User: The target is a PLAT domain-containing protein from Capsicum.

Target sequence: MGVAQVNQFWFHLMFILLSASISSISGDETNNCIYTAYVRTGPFDEDATDSKITLTLYDASGHGIRINNLVTWGGLMGKGYNYFERENLDMFSGKGPCLNGTICKMVLASDGTGRNHEWFCNYVEVTSTGAHKRCSQQLFTVDQWLSTNRSPYQLSATRNNCRRMSDEQQPLYDSESNHVVDVI

Starting nanobody sequence: EVQLQASGGGLVQAGGSLRLSCAASGRTSRLYITAWFRQAPGKEREFVTAIVLSDGSTSYTDSVKGRFTISRDNAKNTVYLEMNSLKPEDTAVYYCATTRFYFFDLSTNEEDYDYWGQGTQVTVSS

Structure prediction before any mutation:
């Protein structure tokens, strides 16, 4: 009698404590957004890549997110799928903290590794959305080789539309300069 | 601008424990990741551990797994490093560093961190 009721009470108390602990640990302290990048590979022979592709996104205040490897972060096609093949439109999606400002600058980079390491990217289009937030969409035209052997002989591409937005609203703002200064 | 104050270092015997603190002040909005690095005399500074401030995700270098625990208190803008079972090879200056960039994979590269504290000395005697 008393042992059975004690065991039942202890069992319910353990569930309550476990539930409370889970709730306390799971505290979501910031907004989360879903980011999706659409990446178009160009139509040229030998423009595929096996290299690690990094995408860094900035808002006008210079805060940002870095996706160190698009494939491992947000590739949804499963093992063995060849991303960044000629004429691919690849989609990468994942969760991250929401940026306060609109994404307006992008740095796309290849680490230049692998057997196929020259890549022509036509564009990157980024969408983001979160709970109770409007969908944001930004297109970055790249139209550039990321390669040490093809013009412009750079493994990265920067596209900065923040300056255009600054010029329309406030000509005193320079997102790249402001970002460097704000670090100090 | 962000200032980091690392504290809590000291002298401790092997097997002992210390708790380091990294307090952030200034423009602390949108800091995403805080890490601890350490530098032993005559060696390169090395990654120890990091925490994502928004969700508490952590990463540890192999030599400290199971002995060190990183945690955060976002209300106080402070990150803690609990160091247990300390060994003489843990002797180093410990630096905290933070960044306004969110890395989806935690970075062990010190060049990815924007702001650095002055460091706090940890000495583990045998």
């Amino acid at each position: 009698m008393g042992v059975a009721q004690v065991n039942q009470f202890w069992f319910h108390l353990m569930f309550i404590l476990l539930s409370a602990s889970i709730s306390s640990i799971s505290g979501d302290e910031t907004n989360n957004c879903i980011y999706t990048a659409y990446v178009r590979t160009g139509p040229f022979d030998e423009d595929a890549t096996d290299s690690k592709i990094t995408l860094t996104l900035y808002d006008a205040s210079g805060h940002g997110i870095r996706i160190n490897n698009l494939v491992t972060w947000g590739g949804l096609m499963g093992k063995g799928y060849n991303y960044f093949e000629r004429e691919n439109l690849d989609m990468f999606s994942g969760k991250g903290p929401c940026l306060n400002g609109t994404i307006c600058k992008m740095v796309l980079a290849s680490d230049g590794t692998g057997r196929n390491h020259e890549w022509f990217c036509n564009y990157v289009e980024v969408t983001s959305t979160g709970a109770h937030k409007r969908c944001s969409q930004q297109l970055f035209t790249v139209d550039q080789w990321l390669s040490t052997n093809r013009s412009p002989y750079q493994l990265s591409a920067t596209r900065n539309n923040c300056r255009r937005m600054s010029d329309e609203q406030q000509p005193l703002y320079d997102s790249e300069s402001n970002h460097v200064v704000d670090v100090i | 601008e962000v200032q980091l104050q690392a504290s809590g270092g000291g002298l401790v015997q092997a097997g002992g424990s210390l708790r380091l603190s990294c307090a952030a002040s200034g423009r602390t909005s949108r800091l995403y990741i805080t890490a601890w690095f350490r530098q032993a005399p005559g060696k390169e500074r090395e990654f120890v551990t990091a925490i994502v401030l928004s969700d508490g995700s952590t990463s540890y270098t192999d030599s400290v797994k199971g002995r060190f625990t990183i945690s955060r208190d976002n209300a106080k803008n402070t990150v803690y490093l609990e160091m247990n079972s300390l060994k003489p090879e843990d002797t180093a200056v410990y630096y905290c560093a933070t960044t306004r960039f969110y890395f989806f994979d935690l970075s062990t590269n010190e060049e990815d961190y924007d702001y650095w504290g002055q460091g706090t000395q940890v000495t583990v005697s045998s």

Advisor: Every structure and outcome here is computed by modelling the complex, and none is measured.

User: The first candidate changes the binder's Tyr102 to Arg and Asp114 to Trp, numbering sequentially along the chain. How does it fare?

Advisor: It ranks worse, so the starting design remains the incumbent. Tyr102, in CDR3, forms backbone hydrogen bonds with the target's Gly64 and Arg66 and lies against its Ile65 and Pro97. Asp114 has no stable contact. The candidate cannot be placed reliably on the target. Arginine may suit that nonpolar patch poorly, but either change could be responsible.

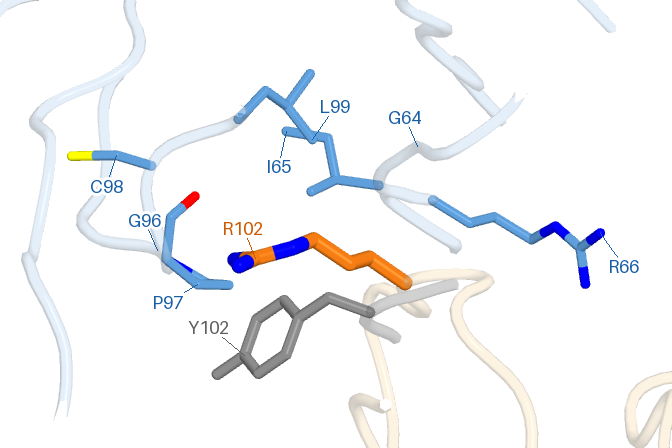
Tyr102 to Arg overlaid on the earlier pose, with the old side chain gray, the new one orange, and target residues including Ile65 and Pro97 blue. In every panel, a dashed line is a polar contact in that particular model; the discussion ignores those that don't recur across predictions.

User: What about Asp112 to Tyr?

Advisor: This is predicted to bind worse and is dropped. The binder's Asp112, in CDR3, forms a salt bridge with the target's Arg66. Tyrosine lacks the negative charge for that pairing, which may be why no dependable binding position emerges.

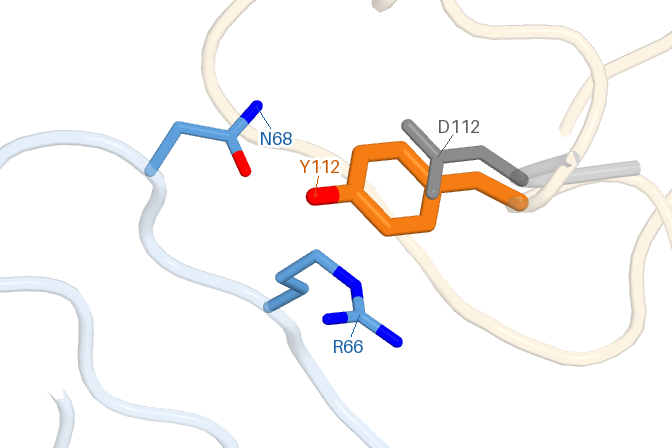
Asp112 to Tyr, with the target's Arg66 and Asn68.

User: And Phe101 to Val?

Advisor: The candidate ranks better and becomes the incumbent. Phenylalanine at this CDR3 position rests on the target's Tyr58 and Gly64; valine keeps both and adds Ile65. Its compact, branched side chain favors an extended backbone, which plausibly helps it settle alongside the target's strand.

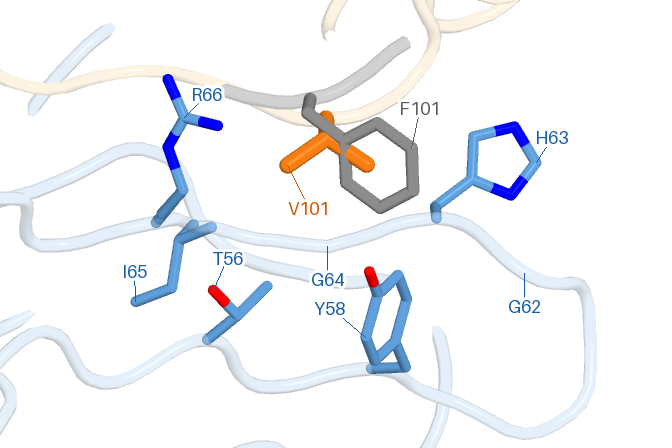
Phe101 to Val, with the target's Tyr58, Gly64 and Ile65.

User: What does Phe104 to Ala do?

Advisor: The ranking hardly moves, and Phe104 stays. Its ring, in CDR3, touches the target's Ile65, Arg66, Ile67, Trp73, Lys95 and Gly96. Alanine retains only the Trp73 contact and the backbone hydrogen bond to Arg66. The ring apparently contributes less than its broad footprint suggests.

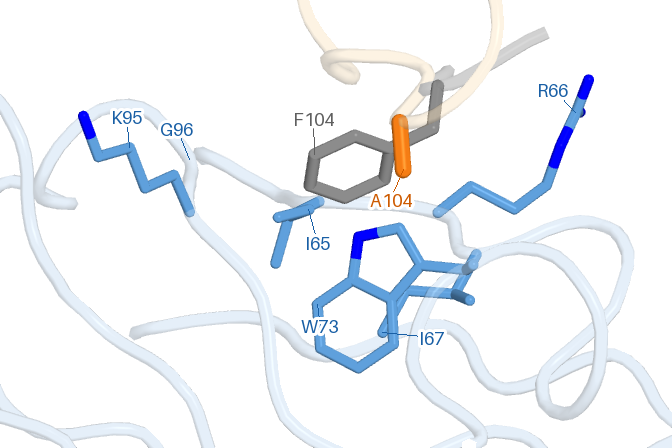
Phe104 to Ala, with the target's Arg66, Ile67 and Trp73.

User: How about Phe103 to Tyr?

Advisor: Predicted binding improves, and Tyr103 is carried forward. Both rings lie against the target's Arg66 from CDR3, a common arrangement for aromatic residues and arginine. The hydroxyl may suit those polar surroundings, though no new contact explains the gain.

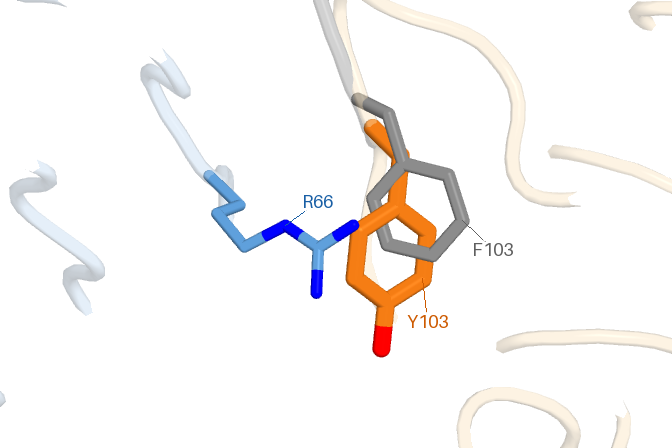
Phe103 to Tyr, with the target's Arg66.

User: What happens with Asp105 to Tyr?

Advisor: It ranks far worse, so Asp105 is kept. In the incumbent, this CDR3 aspartate forms a salt bridge with the target's Arg66 and touches its Asn68. With tyrosine, the complex has no reliable pose. The lost charge, the added bulk or both could be the cause.

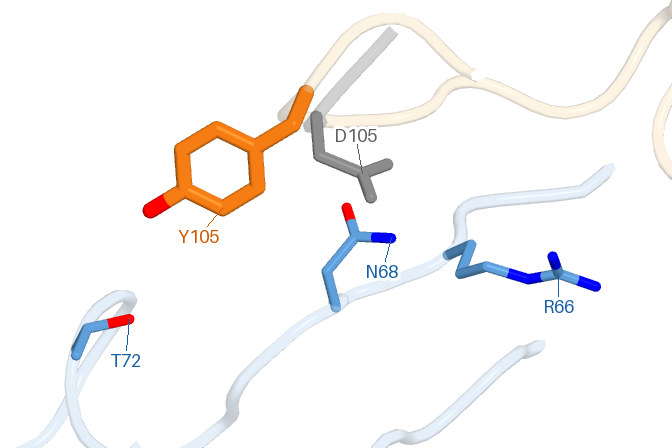
Asp105 to Tyr, with the target's Arg66, Asn68 and Thr72.

User: And Val52 to Ala, in CDR2?

Advisor: This one is predicted to bind better and takes over as the incumbent. Neither residue touches the target consistently, so the contacts offer no explanation. An indirect effect on the binder's loop shape is possible.

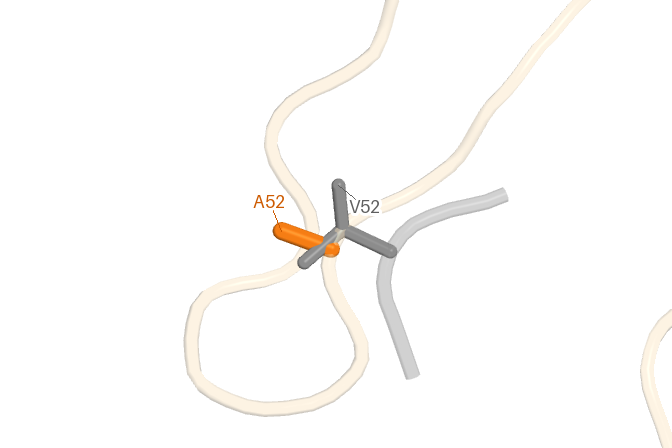
Val52 to Ala, with no target residue near enough to draw.

User: What about Arg30 to Ser together with Tyr32 to Phe, both in CDR1?

Advisor: The pair ranks better, and both changes are adopted. Arg30 forms a salt bridge with the target's Asp59 and touches its His63 and Asn100. Serine gives up the bridge, stays against His63 and hydrogen-bonds to Asn100. The binder's Phe32 keeps tyrosine's contact with the target's Pro97 and adds Leu99, nonpolar partners that suit a ring without a hydroxyl. Neither change can be credited separately.

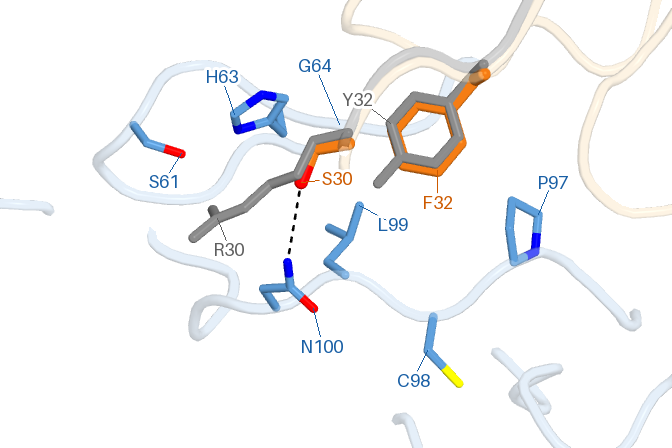
Arg30 to Ser and Tyr32 to Phe, with the target's His63, Pro97, Leu99 and Asn100.

User: How does Asp112 to Tyr fare on this incumbent?

Advisor: It is predicted to bind far worse, and Asp112 stays. Tyrosine now touches and hydrogen-bonds to the target's Arg66, but the salt bridge is gone. Elsewhere, the binder's Ser30 and Phe32 gain contacts with the target's His63, and Phe104 with its Arg66. Hydrogen bonds to the target's Asn100 and Ser61 disappear, as does Asp105's contact with its Asn68. A neutral hydrogen bond seems a poor substitute for the charge pair.

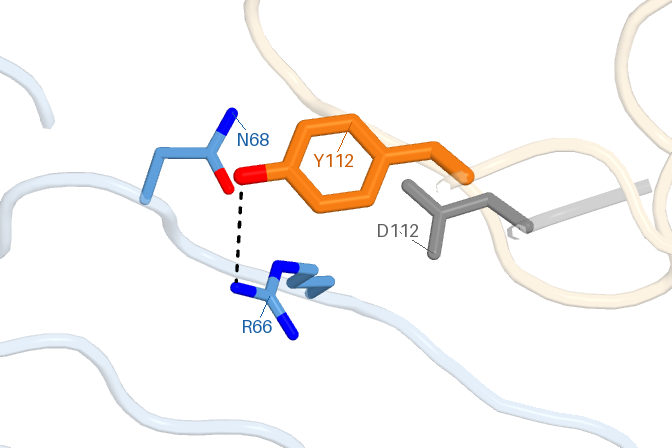
Asp112 to Tyr, with the target's Arg66 and Asn68.

User: And Tyr102 to Val?

Advisor: That ranks far worse and is discarded. No trustworthy pose is found. Valine could in principle keep the backbone bonds to the target's Gly64 and Arg66, so the likelier problem is losing the large ring that covers its Ile65 and Pro97.

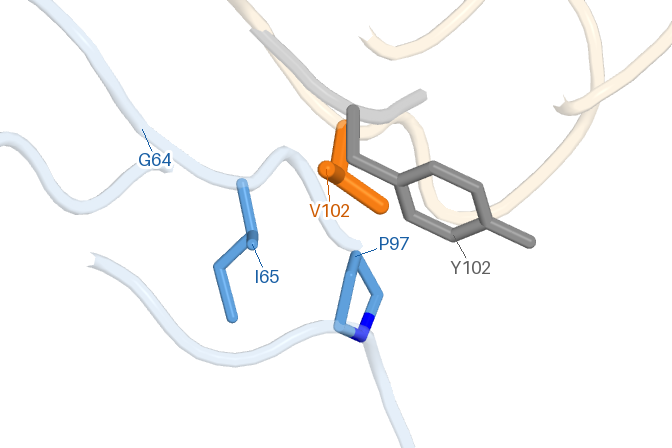
Tyr102 to Val overlaid on the earlier pose, with the target's Gly64, Ile65 and Pro97.

User: What about Arg100 to Lys with Phe104 to Trp?

Advisor: Predicted binding is worse, so neither is kept. Like arginine, Lys100 in CDR3 hydrogen-bonds to the backbone of the target's Ser61 and Gly64 and touches its His63; it also reaches Gly62. The binder's Trp104 keeps the backbone bond to the target's Arg66 and the Trp73 contact, but loses phenylalanine's other packing. Alanine loses that too without penalty, so tryptophan's bulk or the lysine may be responsible.

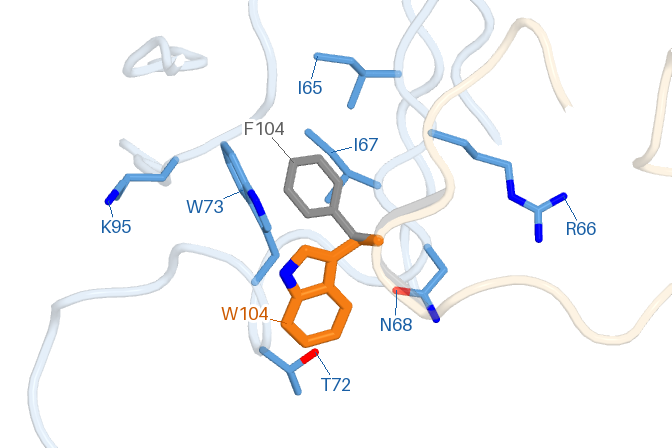
Phe104 to Trp, with the target's Arg66, Ile67 and Trp73.

User: What does Ser54 to Asn do?

Advisor: It ranks about level, leaving the incumbent in place. Ser54, in CDR2, only grazes the target's Pro97. The longer asparagine rests against it, but with no evident benefit.

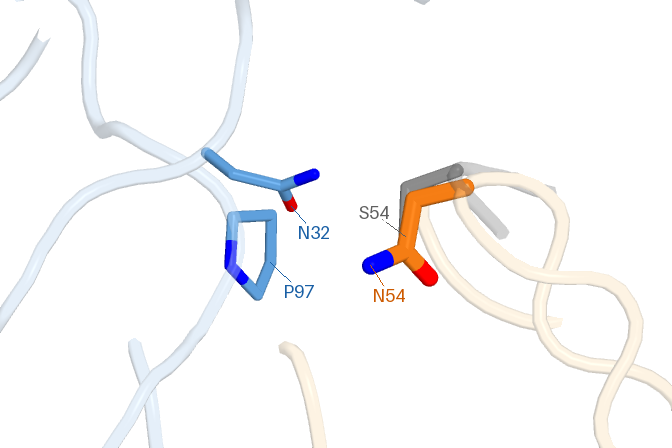
Ser54 to Asn, with the target's Asn32 and Pro97.

User: How about Val101 to Ile plus Tyr103 to Leu?

Advisor: This candidate is predicted to bind far worse and is set aside. Ile101 still meets the target's Tyr58, Gly64 and Ile65, and Leu103 still meets its Arg66. However, the binder's Arg100 loses its hydrogen bonds to the target's Ser61 and Gly64, and Ser30 loses its bond to the target's Asn100. Extra bulk at 101 or the missing ring at 103 may shift the loops, but the two effects cannot be separated.

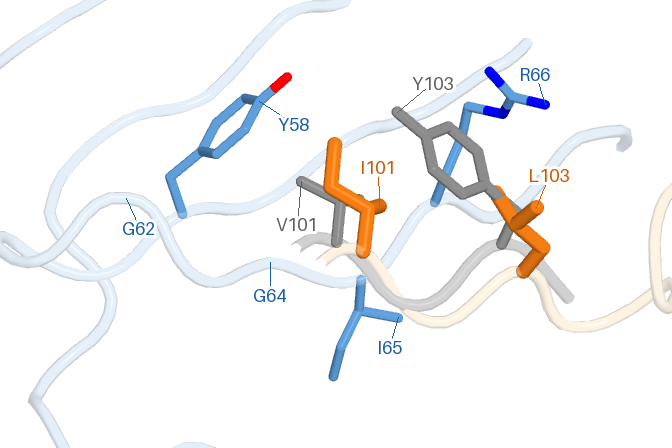
Val101 to Ile and Tyr103 to Leu, with the target's Tyr58, Gly64, Ile65 and Arg66.

User: And Phe104 to Tyr?

Advisor: Predicted binding is essentially unchanged, so Phe104 remains. Tyrosine keeps most of the packing and adds hydrogen bonds to the target's Trp73 and the backbone of its Lys95. It loses the Ile65 contact and the backbone bond to Arg66, though it touches that residue. The gains and losses may cancel.

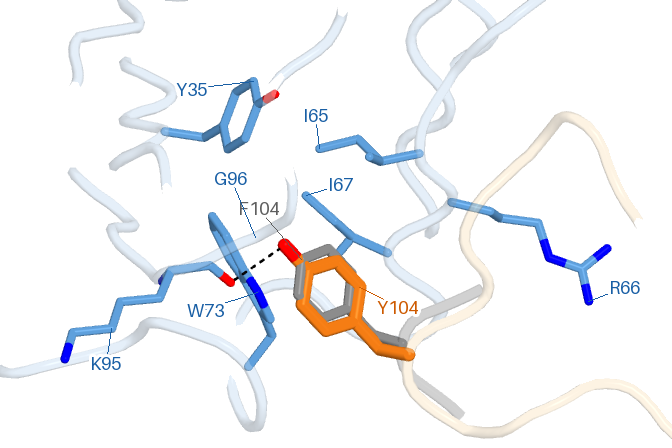
Phe104 to Tyr, with the target's Arg66, Trp73 and Lys95.

User: What about Ser54 to Met?

Advisor: It ranks much like the incumbent and is not adopted. Methionine lies against the target's Pro97, and the binder's Arg100 picks up the target's Gly62. As with asparagine, fuller contact with the proline seems to add little.

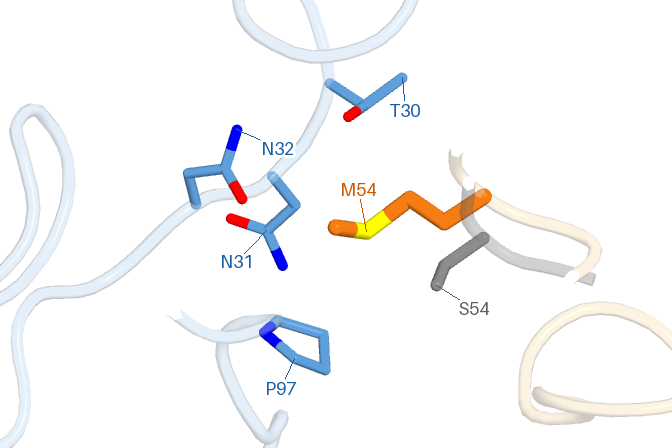
Ser54 to Met, with the target's Asn32 and Pro97.

User: And Ser54 to Gly?

Advisor: Glycine ranks worse, so serine stays. The position loses its faint contact with the target's Pro97 and just brushes its Asp28 and Glu29, while the binder's Ser30 gains a hydrogen bond to the target's His63. Glycine's flexibility may loosen CDR2.

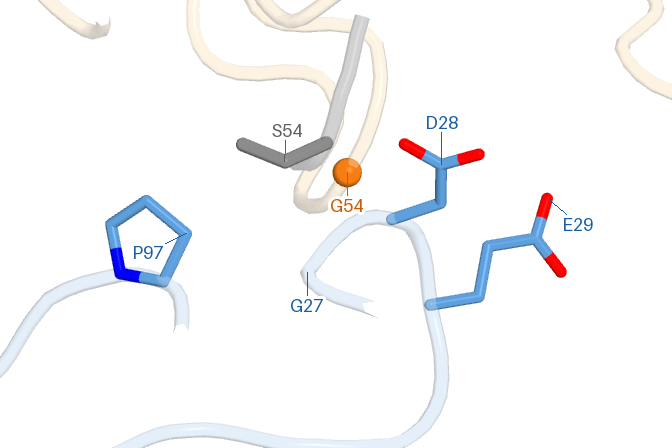
Ser54 to Gly, with the target's Asp28, Glu29 and Pro97.

User: What happens with Ser54 to Asn and Phe104 to Ser together?

Advisor: The combination is predicted to bind better and becomes the incumbent. The binder's Asn54 touches the target's Pro97 and now hydrogen-bonds to its Asn32, through both backbone and side chain. Ser104 gives up the ring's packing, keeps the backbone pairing with the target's Arg66, and adds hydrogen bonds to the backbone of Arg66 and Asn68. Asn54 alone makes no difference, so Ser104 appears to matter, though it may need Asn54 alongside it.

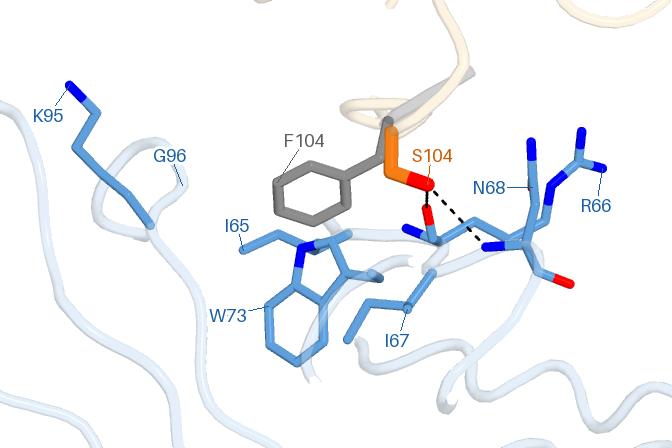
Phe104 to Ser, with the target's Arg66, Asn68 and Trp73.

User: And Asp112 to Pro?

Advisor: It ranks worse and is dropped. The salt bridge to the target's Arg66 disappears, and proline makes no lasting contact. It may also constrain the loop, but lost charge is the explanation it shares with tyrosine.

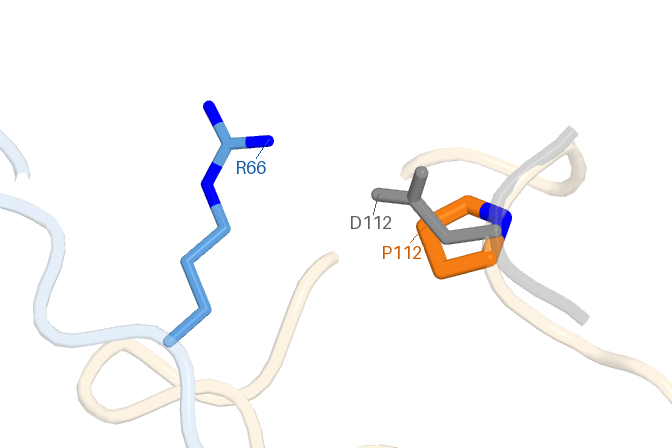
Asp112 to Pro, with the target's Arg66.

User: Which design is best overall, and what does this target want?

Advisor: The best carries Arg30 to Ser, Tyr32 to Phe, Val52 to Ala, Ser54 to Asn, Phe101 to Val, Phe103 to Tyr and Phe104 to Ser. It is predicted to bind far better than the starting design, with a confidently modelled interface.

Final sequence: EVQLQASGGGLVQAGGSLRLSCAASGRTSSLFITAWFRQAPGKEREFVTAIALNDGSTSYTDSVKGRFTISRDNAKNTVYLEMNSLKPEDTAVYYCATTRVYYSDLSTNEEDYDYWGQGTQVTVSS

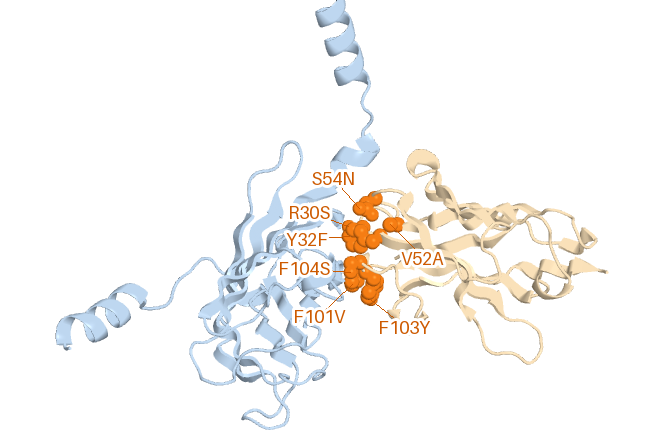
The final complex, with the target pale blue, the binder pale orange and side chains that differ from the start as orange spheres.

The predictions favor a CDR3 that pairs with the target's strand at Gly64 and Arg66, through the backbone of binder positions 100, 102 and 104. Along that stretch, they favor keeping Arg100, a compact valine at 101, and tyrosine at 102 to cover the target's Ile65 and Pro97. The target's Arg66 suits a tyrosine ring at binder position 103 and a negative charge at 112, while the binder's Asp105 ends up hydrogen-bonded to the target's Asn68. Position 104 needs no ring: a small, polar serine does best when paired with Asn54, which reaches the target's Asn32.

In the other loops, the predictions favor alanine at 52, and Ser30 together with Phe32, facing the target's His63, Asn100, Pro97 and Leu99. They argue against replacing the binder's Tyr102, Asp105 or Asp112, against glycine at 54, and against the pairs Ile101 with Leu103 and Lys100 with Trp104.